# Mutating a helical minibinder against a DUF4390 protein

The starting design was a 64-residue minibinder with three helices, modelled against a DUF4390 domain-containing protein from Candidatus Cloacimonadota.

Target sequence: MFQALSSKIITGVITLSMLLLSSYEGNNAAFENFTATVLGSNVYIKANLVSAFENDFEELFKSGQKIDIFFNINITDEDGPVYRDEFIHSILFNPLEQIYLIFLEEQRTQTTAASMEELIEIISNVDYVCKCEGFREGNISITSHLKKIRLKSIGREYDMMMLWKFKRPKVKHRYKKPIIET

Starting binder: SSPNGNYSPREARERARLEAEILELGRQLGLSDEQNAEVARFMQRMTTENLRRFRALMRELAAQ

Co-folded model of the target and the binder:
């Protein structure tokens, strides 16, 4: 029943607070390896976040907070918006087992990582599919963002987008269905 | 080199008191000498208002 802050959690809170209360350089989070494929009515979108989780992210992930990374899909054509969705990759550190519990919503996958390197590889990978009837030509984009964290013990909110220089990574791909000659 | 902040003598004394208290609270919370040196470096980049906020945070953690 006892809820006591561990030395590691206290150190993490102090480190995060120092980062947020001082000038710092954030990560230049970006997307790479973006691909979009339309097969029938399905749109398949793949991408990887890069340079997103460096520096003090390990302390954030180990803070005991559930950390959600948000992704937004937008598909438009000449007539405007066609499709939009939002999904998350969630991380929760288990201090007893010293492992990261991971949920990849769009992949319907629950898994674990034993190291920060393995964690980053897993949570950086986007593998999304949606049904988008009649889409032939337009823009397919993905963005990502972090939401504010509330530290319950001190009643304070911190805007984690500071860790990404308040800049949401985004990639936009112009898609046009190939014309097959007969 | 980076220029120091333009603090009045009164504000400089306040900053010195805040920094000293924060470092002492860090020791009470179990920060190593190396960790406290890091805290000292980050405090140089804080405004005086943010030093007050940081001191308030450190006091709350120490009271746990």
């Amino acid at each position: 029943m006892f809820q006591a802050l561990s030395s590691k959690i206290i150190t993490g809170v102090i480190t995060l607070s120092m980062l947020l209360l001082s000038s710092y350089e954030g990560n230049n989070a970006a997307f790479e390896n973006f691909t979009a494929t339309v097969l029938g009515s399905n749109v398949y979108i793949k991408a990887n976040l890069v340079s997103a989780f460096e520096n003090d992210f390990e302390e954030l992930f180990k803070s005991g907070q559930k950390i959600d990374i948000f992704f937004n899909i937008n598909i438009t054509d000449e007539d405007g918006p066609v499709y939009r969705d939002e999904f998350i990759h969630s991380i929760l550190f288990n201090p007893l087992e010293q492992i990261y519990l991971i949920f990849l919503e769009e992949q319907r996958t629950q898994t674990t990582a034993a190291s920060m390197e393995e964690l980053i590889e897993i949570i950086s990978n986007v593998d999304y599919v949606c049904k988008c009837e009649g889409f032939r030509e337009g823009n397919i984009s993905i963005t990502s963002h972090l939401k504010k964290i509330r530290l319950k013990s001190i009643g304070r909110e911190y805007d984690m987008m500071m860790l990404w220089k308040f800049k949401r990574p985004k990639v936009k791909h112009r898609y046009k269905k190939p014309i097959i000659e007969t | 080199s980076s220029p120091n902040g333009n603090y009045s003598p009164r504000e400089a004394r306040e900053r010195a008191r805040l920094e000293a208290e924060i470092l002492e609270l860090g020791r009470q919370l179990g920060l190593s000498d190396e960790q406290n040196a890091e805290v000292a470096r980050f405090m140089q980049r804080m405004t005086t208002e943010n030093l007050r906020r940081f001191r308030a945070l450190m006091r709350e953690l120490a009271a746990q």

The binder lay along a largely hydrophobic helical stretch near the target's N-terminus. Its Leu29 and Leu31 met the target's Ile10 and Ile14, while its second helix and the following loop covered Met18 and reached Ser23. Its third helix ran beside target residues from Val13 to Leu21, with Glu60 forming a salt bridge to the target's Arg156.

All structures and binding outcomes here came from a structure prediction model, and none was measured. Each step made one mutation in the parent, meaning the best design up to that point.

## Phenylalanine in place of Leu57

With phenylalanine at position 57, predicted binding was weaker, and the starting design remained the parent. Leu57, on the third helix, had only grazed the target's Val13, Ser17, Ile154 and Arg156. The variant could not be placed reliably, so its contacts are unknown, but the gap may have been too narrow for a rigid ring.

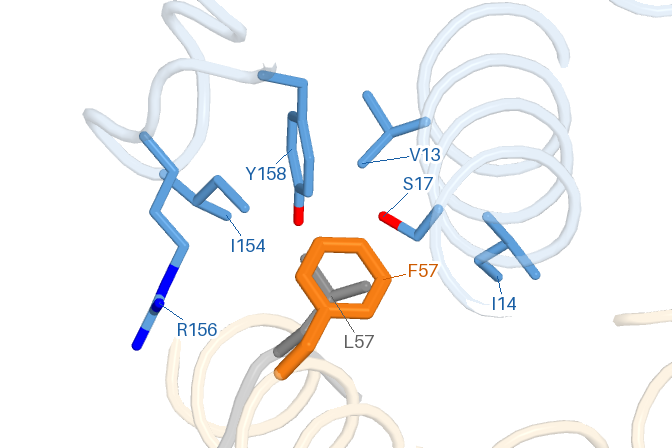
Binder position 57, with the old leucine in gray, the new phenylalanine in orange and target residues, including Val13, Ser17 and Arg156, in blue. The close-ups each come from a single predicted structure, whose polar contacts are dashed; a bond that most other predictions lack is treated as absent in the text.

## Serine in place of Ala56

Putting serine at binder position 56 left predicted binding about the same, and the mutation was not kept. The alanine, also on the third helix, had no consistent contact with the target. Serine's hydroxyl made a hydrogen bond to the target's Arg156, but an exposed bond like this competes with water and may be worth little.

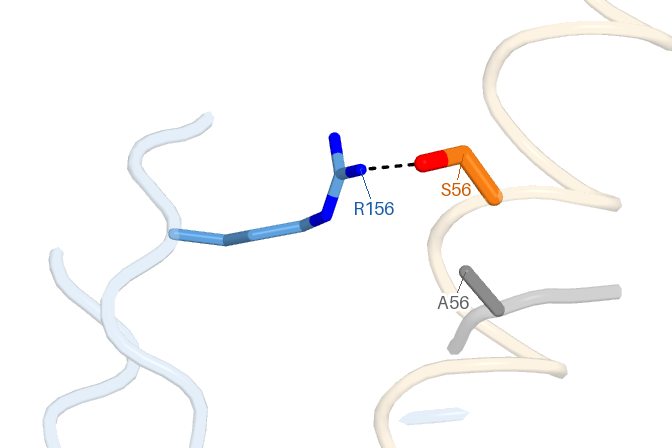
Serine in place of Ala56, beside the target's Arg156.

## Proline in place of Leu61

A proline at position 61 was expected to make a much weaker binder and was discarded. Leu61 had rested against the target's Val13 and Ile14, and without it the model found no convincing arrangement. Proline lacks both leucine's reach and the backbone NH that a helix uses, so it probably cost hydrophobic contact and disturbed the third helix's end.

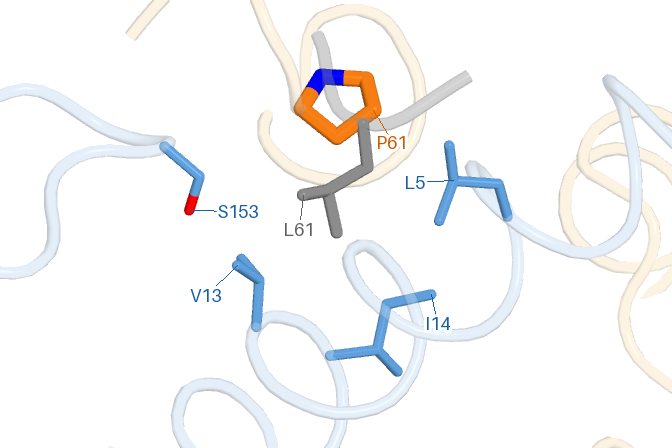
Proline in place of Leu61, with the target's Leu5, Val13 and Ile14.

## Tryptophan in place of Leu61

Tryptophan at the same position also gave far weaker predicted binding, so leucine stayed. The fit against the target's Val13 and Ile14 again gave way to an uncertain placement. Since tryptophan is amply hydrophobic, the two substitutions together suggested that this spot depends on leucine's size and shape.

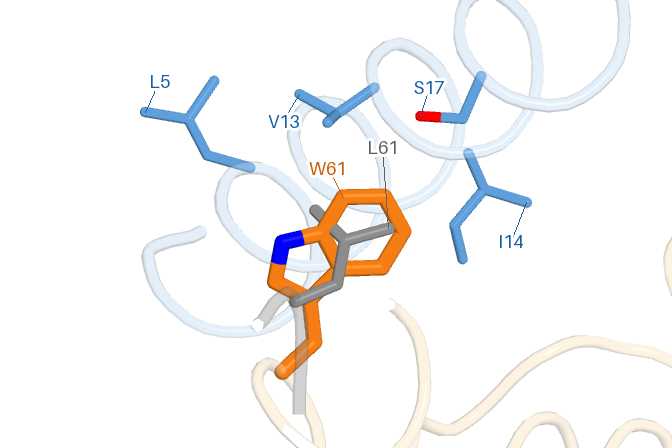
Tryptophan in place of Leu61, near the target's Val13, Ile14 and Ser17.

## Tryptophan in place of Asn50

Predicted binding became much weaker when tryptophan replaced Asn50, and the parent was retained. This third-helix asparagine had touched the target's Leu21 and hydrogen-bonded to its backbone. The variant had no dependable binding position, plausibly because a bulky indole could not reproduce the small amide's bond.

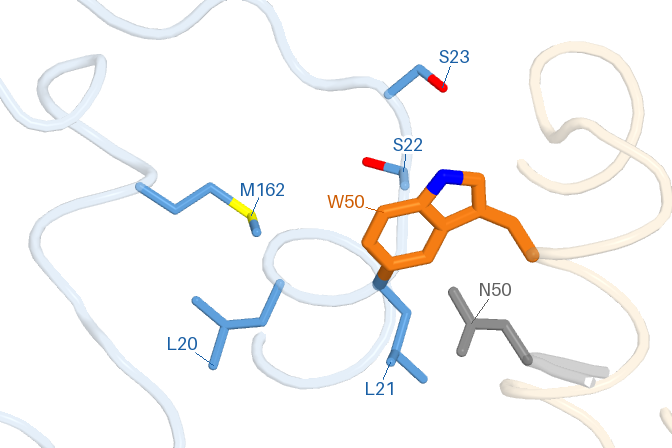
Tryptophan in place of Asn50, with the target's Leu21, Ser22 and Ser23.

## Glutamate in place of Met46

The design with glutamate at position 46 was expected to be a weaker binder and was set aside. From the loop between the second and third helices, Met46 had nestled against the target's Met18, Leu21 and Ser22. No trustworthy complex emerged with glutamate, whose charge would likely be costly to bury on this mostly nonpolar patch.

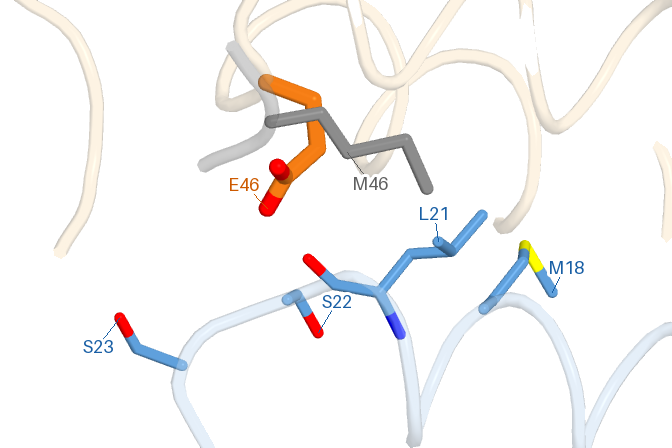
Glutamate in place of Met46, among the target's Met18, Leu21 and Ser22.

## Leucine in place of Phe42

Leucine at position 42 made predicted binding weaker, so it was not carried forward. Phe42, on the second helix, had leaned on the target's Met18, and the model was unsure where the variant sat. Aromatic rings pair well with methionine, and the smaller leucine may have covered it less effectively.

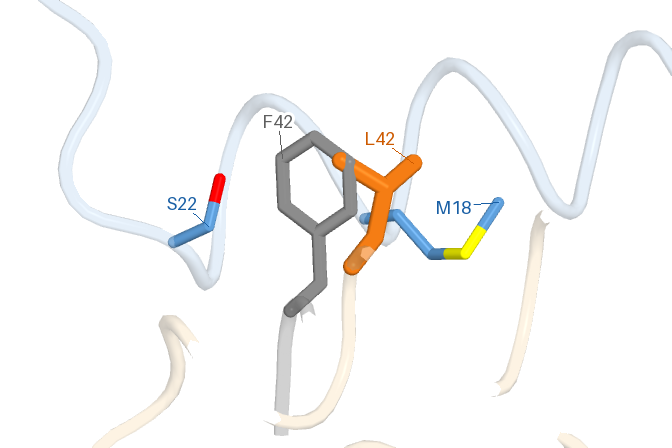
Leucine in place of Phe42, near the target's Met18 and Ser22.

## Leucine in place of Arg45

Swapping Arg45 for leucine made no real difference to predicted binding, and the parent stood. The arginine, late in the second helix, had touched the target's Ser23. Leucine contacted Ser22 instead, while its backbone formed hydrogen bonds with Ser23. Those bonds need no particular side chain, which may explain the tolerance.

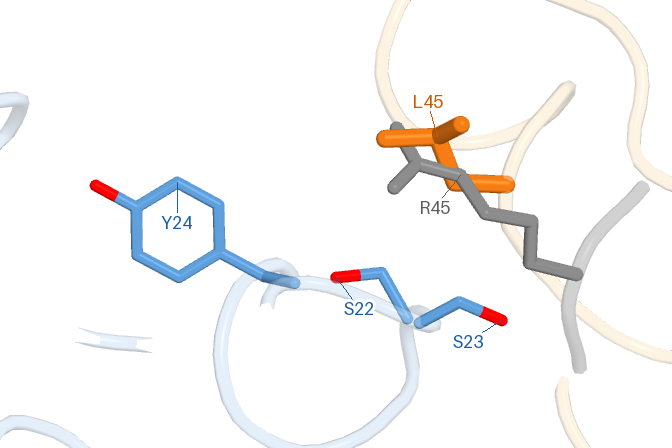
Leucine in place of Arg45, alongside the target's Ser22, Ser23 and Tyr24.

## Glutamine in place of Asn36

With glutamine at position 36, predicted binding was essentially unchanged, and asparagine was kept. Neither side chain made lasting contact with the target from this part of the second helix, so lengthening the amide by one carbon presumably had little to affect.

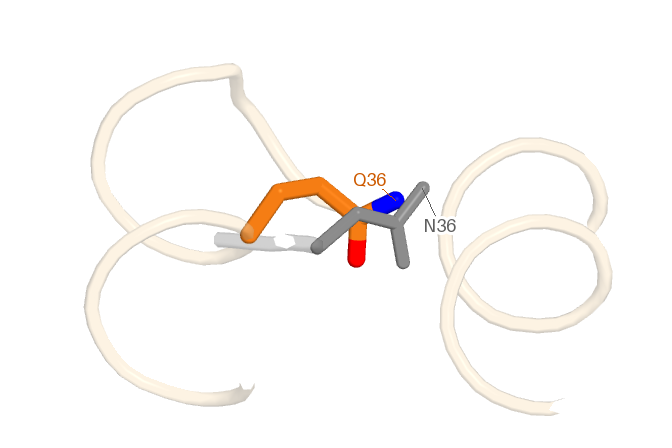
Glutamine in place of Asn36, with no target residue close enough to draw.

## Tyrosine in place of Phe42

Tyrosine at position 42 was expected to give a stronger binder, and this design became the parent. Phenylalanine had contacted only the target's Met18, whereas tyrosine also reached Leu19, Ser22, Asp56 and Glu59. It seemed to suit a boundary between two surfaces, offering a ring to the hydrophobic helix and a hydroxyl to the acidic patch next door.

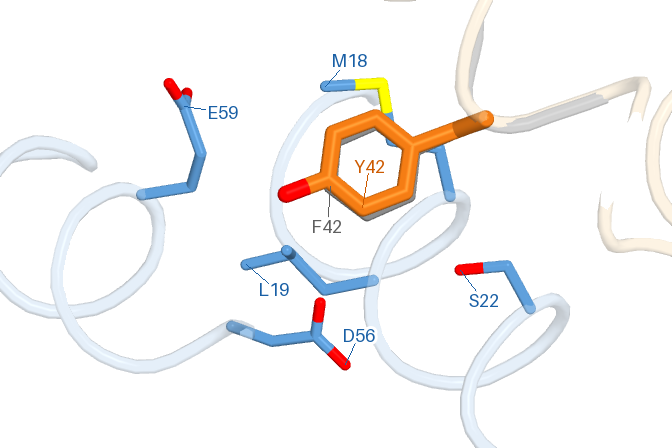
Tyrosine in place of Phe42, with the old binder overlaid on the new pose, near the target's Met18, Leu19, Asp56 and Glu59.

## Tyrosine in place of Phe54

Predicted binding was far stronger with tyrosine at position 54, which joined Tyr42 in a new parent. From the third helix, Phe54 had lain against the target's Ile14, Ser17, Met18 and Leu21. Tyrosine kept the last three contacts and hydrogen-bonded to the backbone of Ile14, probably fixing the ring more precisely in place. Elsewhere, the binder's Glu38 came into contact with the target's Glu59.

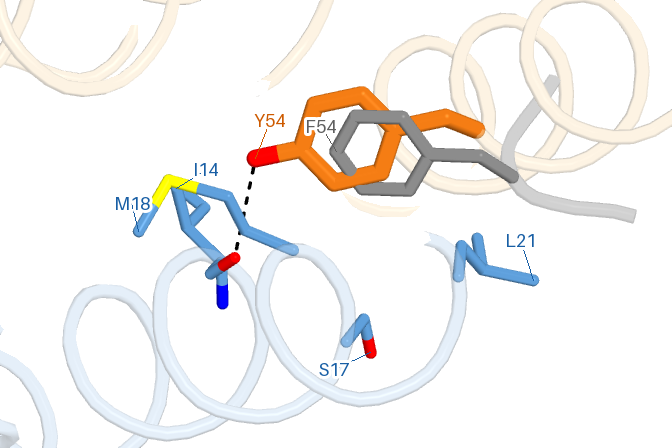
Tyrosine in place of Phe54, with the target's Ile14, Ser17, Met18 and Leu21.

## Phenylalanine in place of Tyr42

Returning position 42 to phenylalanine made predicted binding much weaker, so tyrosine remained. In the parent, Tyr42 touched the target's Met18, Leu19, Asp56 and Glu59, and by now also hydrogen-bonded to Asp56. Without the hydroxyl, the model could not settle on a complex. That one group evidently mattered even with Tyr54 present, likely through its bond to the aspartate.

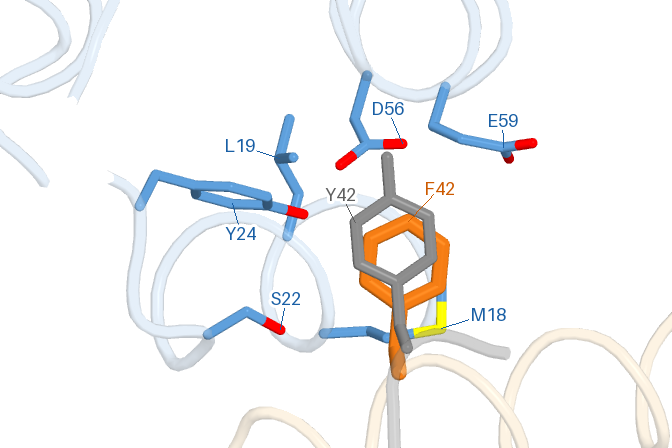
Phenylalanine in place of Tyr42, near the target's Met18, Leu19, Asp56 and Glu59.

## Lysine in place of Glu38

The variant with lysine at position 38 was expected to be a weaker binder and was dropped. Glu38, on the second helix, had pressed against the target's Glu59, bringing like charges together. Lysine turned that into a salt bridge, and the binder's Leu57 gained contact with the target's Arg156. However, the binder's Arg45 lost a hydrogen bond to the backbone of the target's Ser23. These mixed changes did not clearly explain the result.

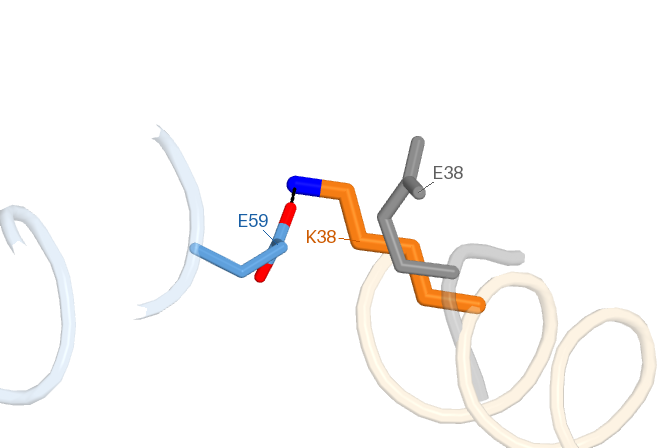
Lysine in place of Glu38, next to the target's Glu59.

## Serine in place of Glu38

With serine at position 38, predicted binding was stronger, and the mutation was carried forward. The like-charge contact with the target's Glu59 became a hydrogen bond. Two salt bridges also appeared, from the binder's Arg41 to Glu59 and from its Glu34 to the target's Lys62. Lysine had removed the repulsion too, so serine's advantage may have been its small size, which left its neighbors room to pair up.

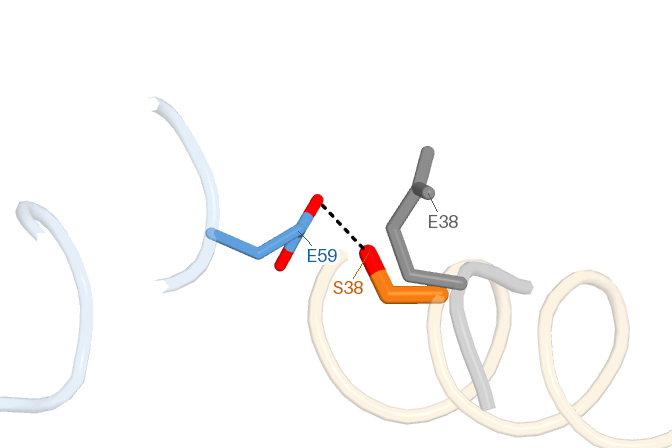
Serine in place of Glu38, next to the target's Glu59.

## Leucine in place of Asn50

Leucine at position 50 gave far weaker predicted binding, leaving the parent unchanged. Asn50 had still been touching the target's Leu21 and bonding to its backbone, while the variant's placement was unreliable. Leucine is close to asparagine in size but has no side-chain hydrogen bonds to offer. Together with the tryptophan result, this pointed to the amide's bond as the important feature.

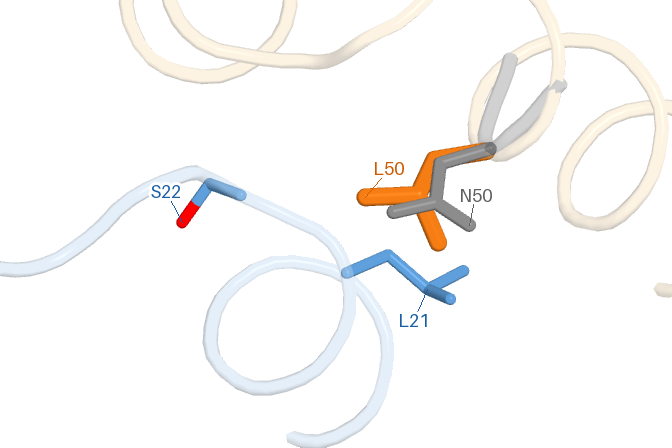
Leucine in place of Asn50, with the variant overlaid on the parent's pose, beside the target's Leu21 and Ser22.

## The final design

The best design carried serine in place of Glu38 and tyrosines in place of Phe42 and Phe54. It was expected to be a much stronger binder than the start, and its interface was modelled with confidence.

Final binder: SSPNGNYSPREARERARLEAEILELGRQLGLSDEQNASVARYMQRMTTENLRRYRALMRELAAQ

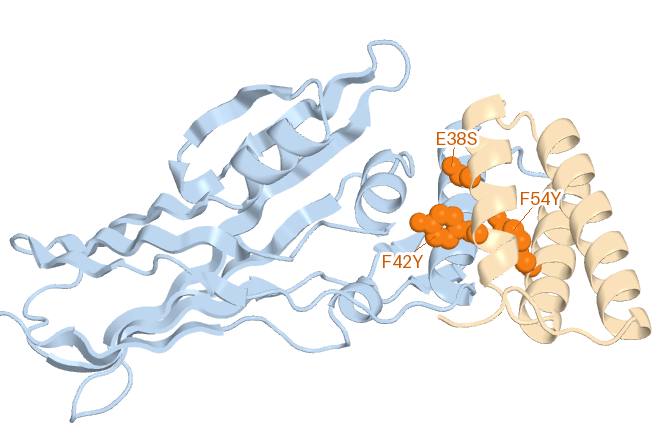
The final complex, with the target in pale blue, the binder in pale orange and the mutated side chains as orange spheres.

## What this target wants from a binder

The predictions favored hydrophobic cover for the target's Val13, Ile14, Met18 and Leu21, including methionine at binder position 46 and leucine at 57 and 61. They also favored well-placed hydrogen bonds along that surface: binder Asn50 to the backbone of Leu21, Tyr54 to the backbone of Ile14, and Tyr42 to Asp56. Opposite the target's Glu59, a small, neutral serine at 38 did best, flanked by salt bridges from the binder's Glu34 and Arg41.

The modelled outcomes argued against larger rings at 57 or 61, proline at 61, glutamate at 46, either long charged side chain tried at 38, and hydrophobic replacements for Asn50 or Tyr42. The mutations tried at 36, 45 and 56 made little difference. A new hydrogen bond or salt bridge did not by itself ensure stronger predicted binding. The gains came from hydroxyl groups that found partners while preserving the surrounding packing.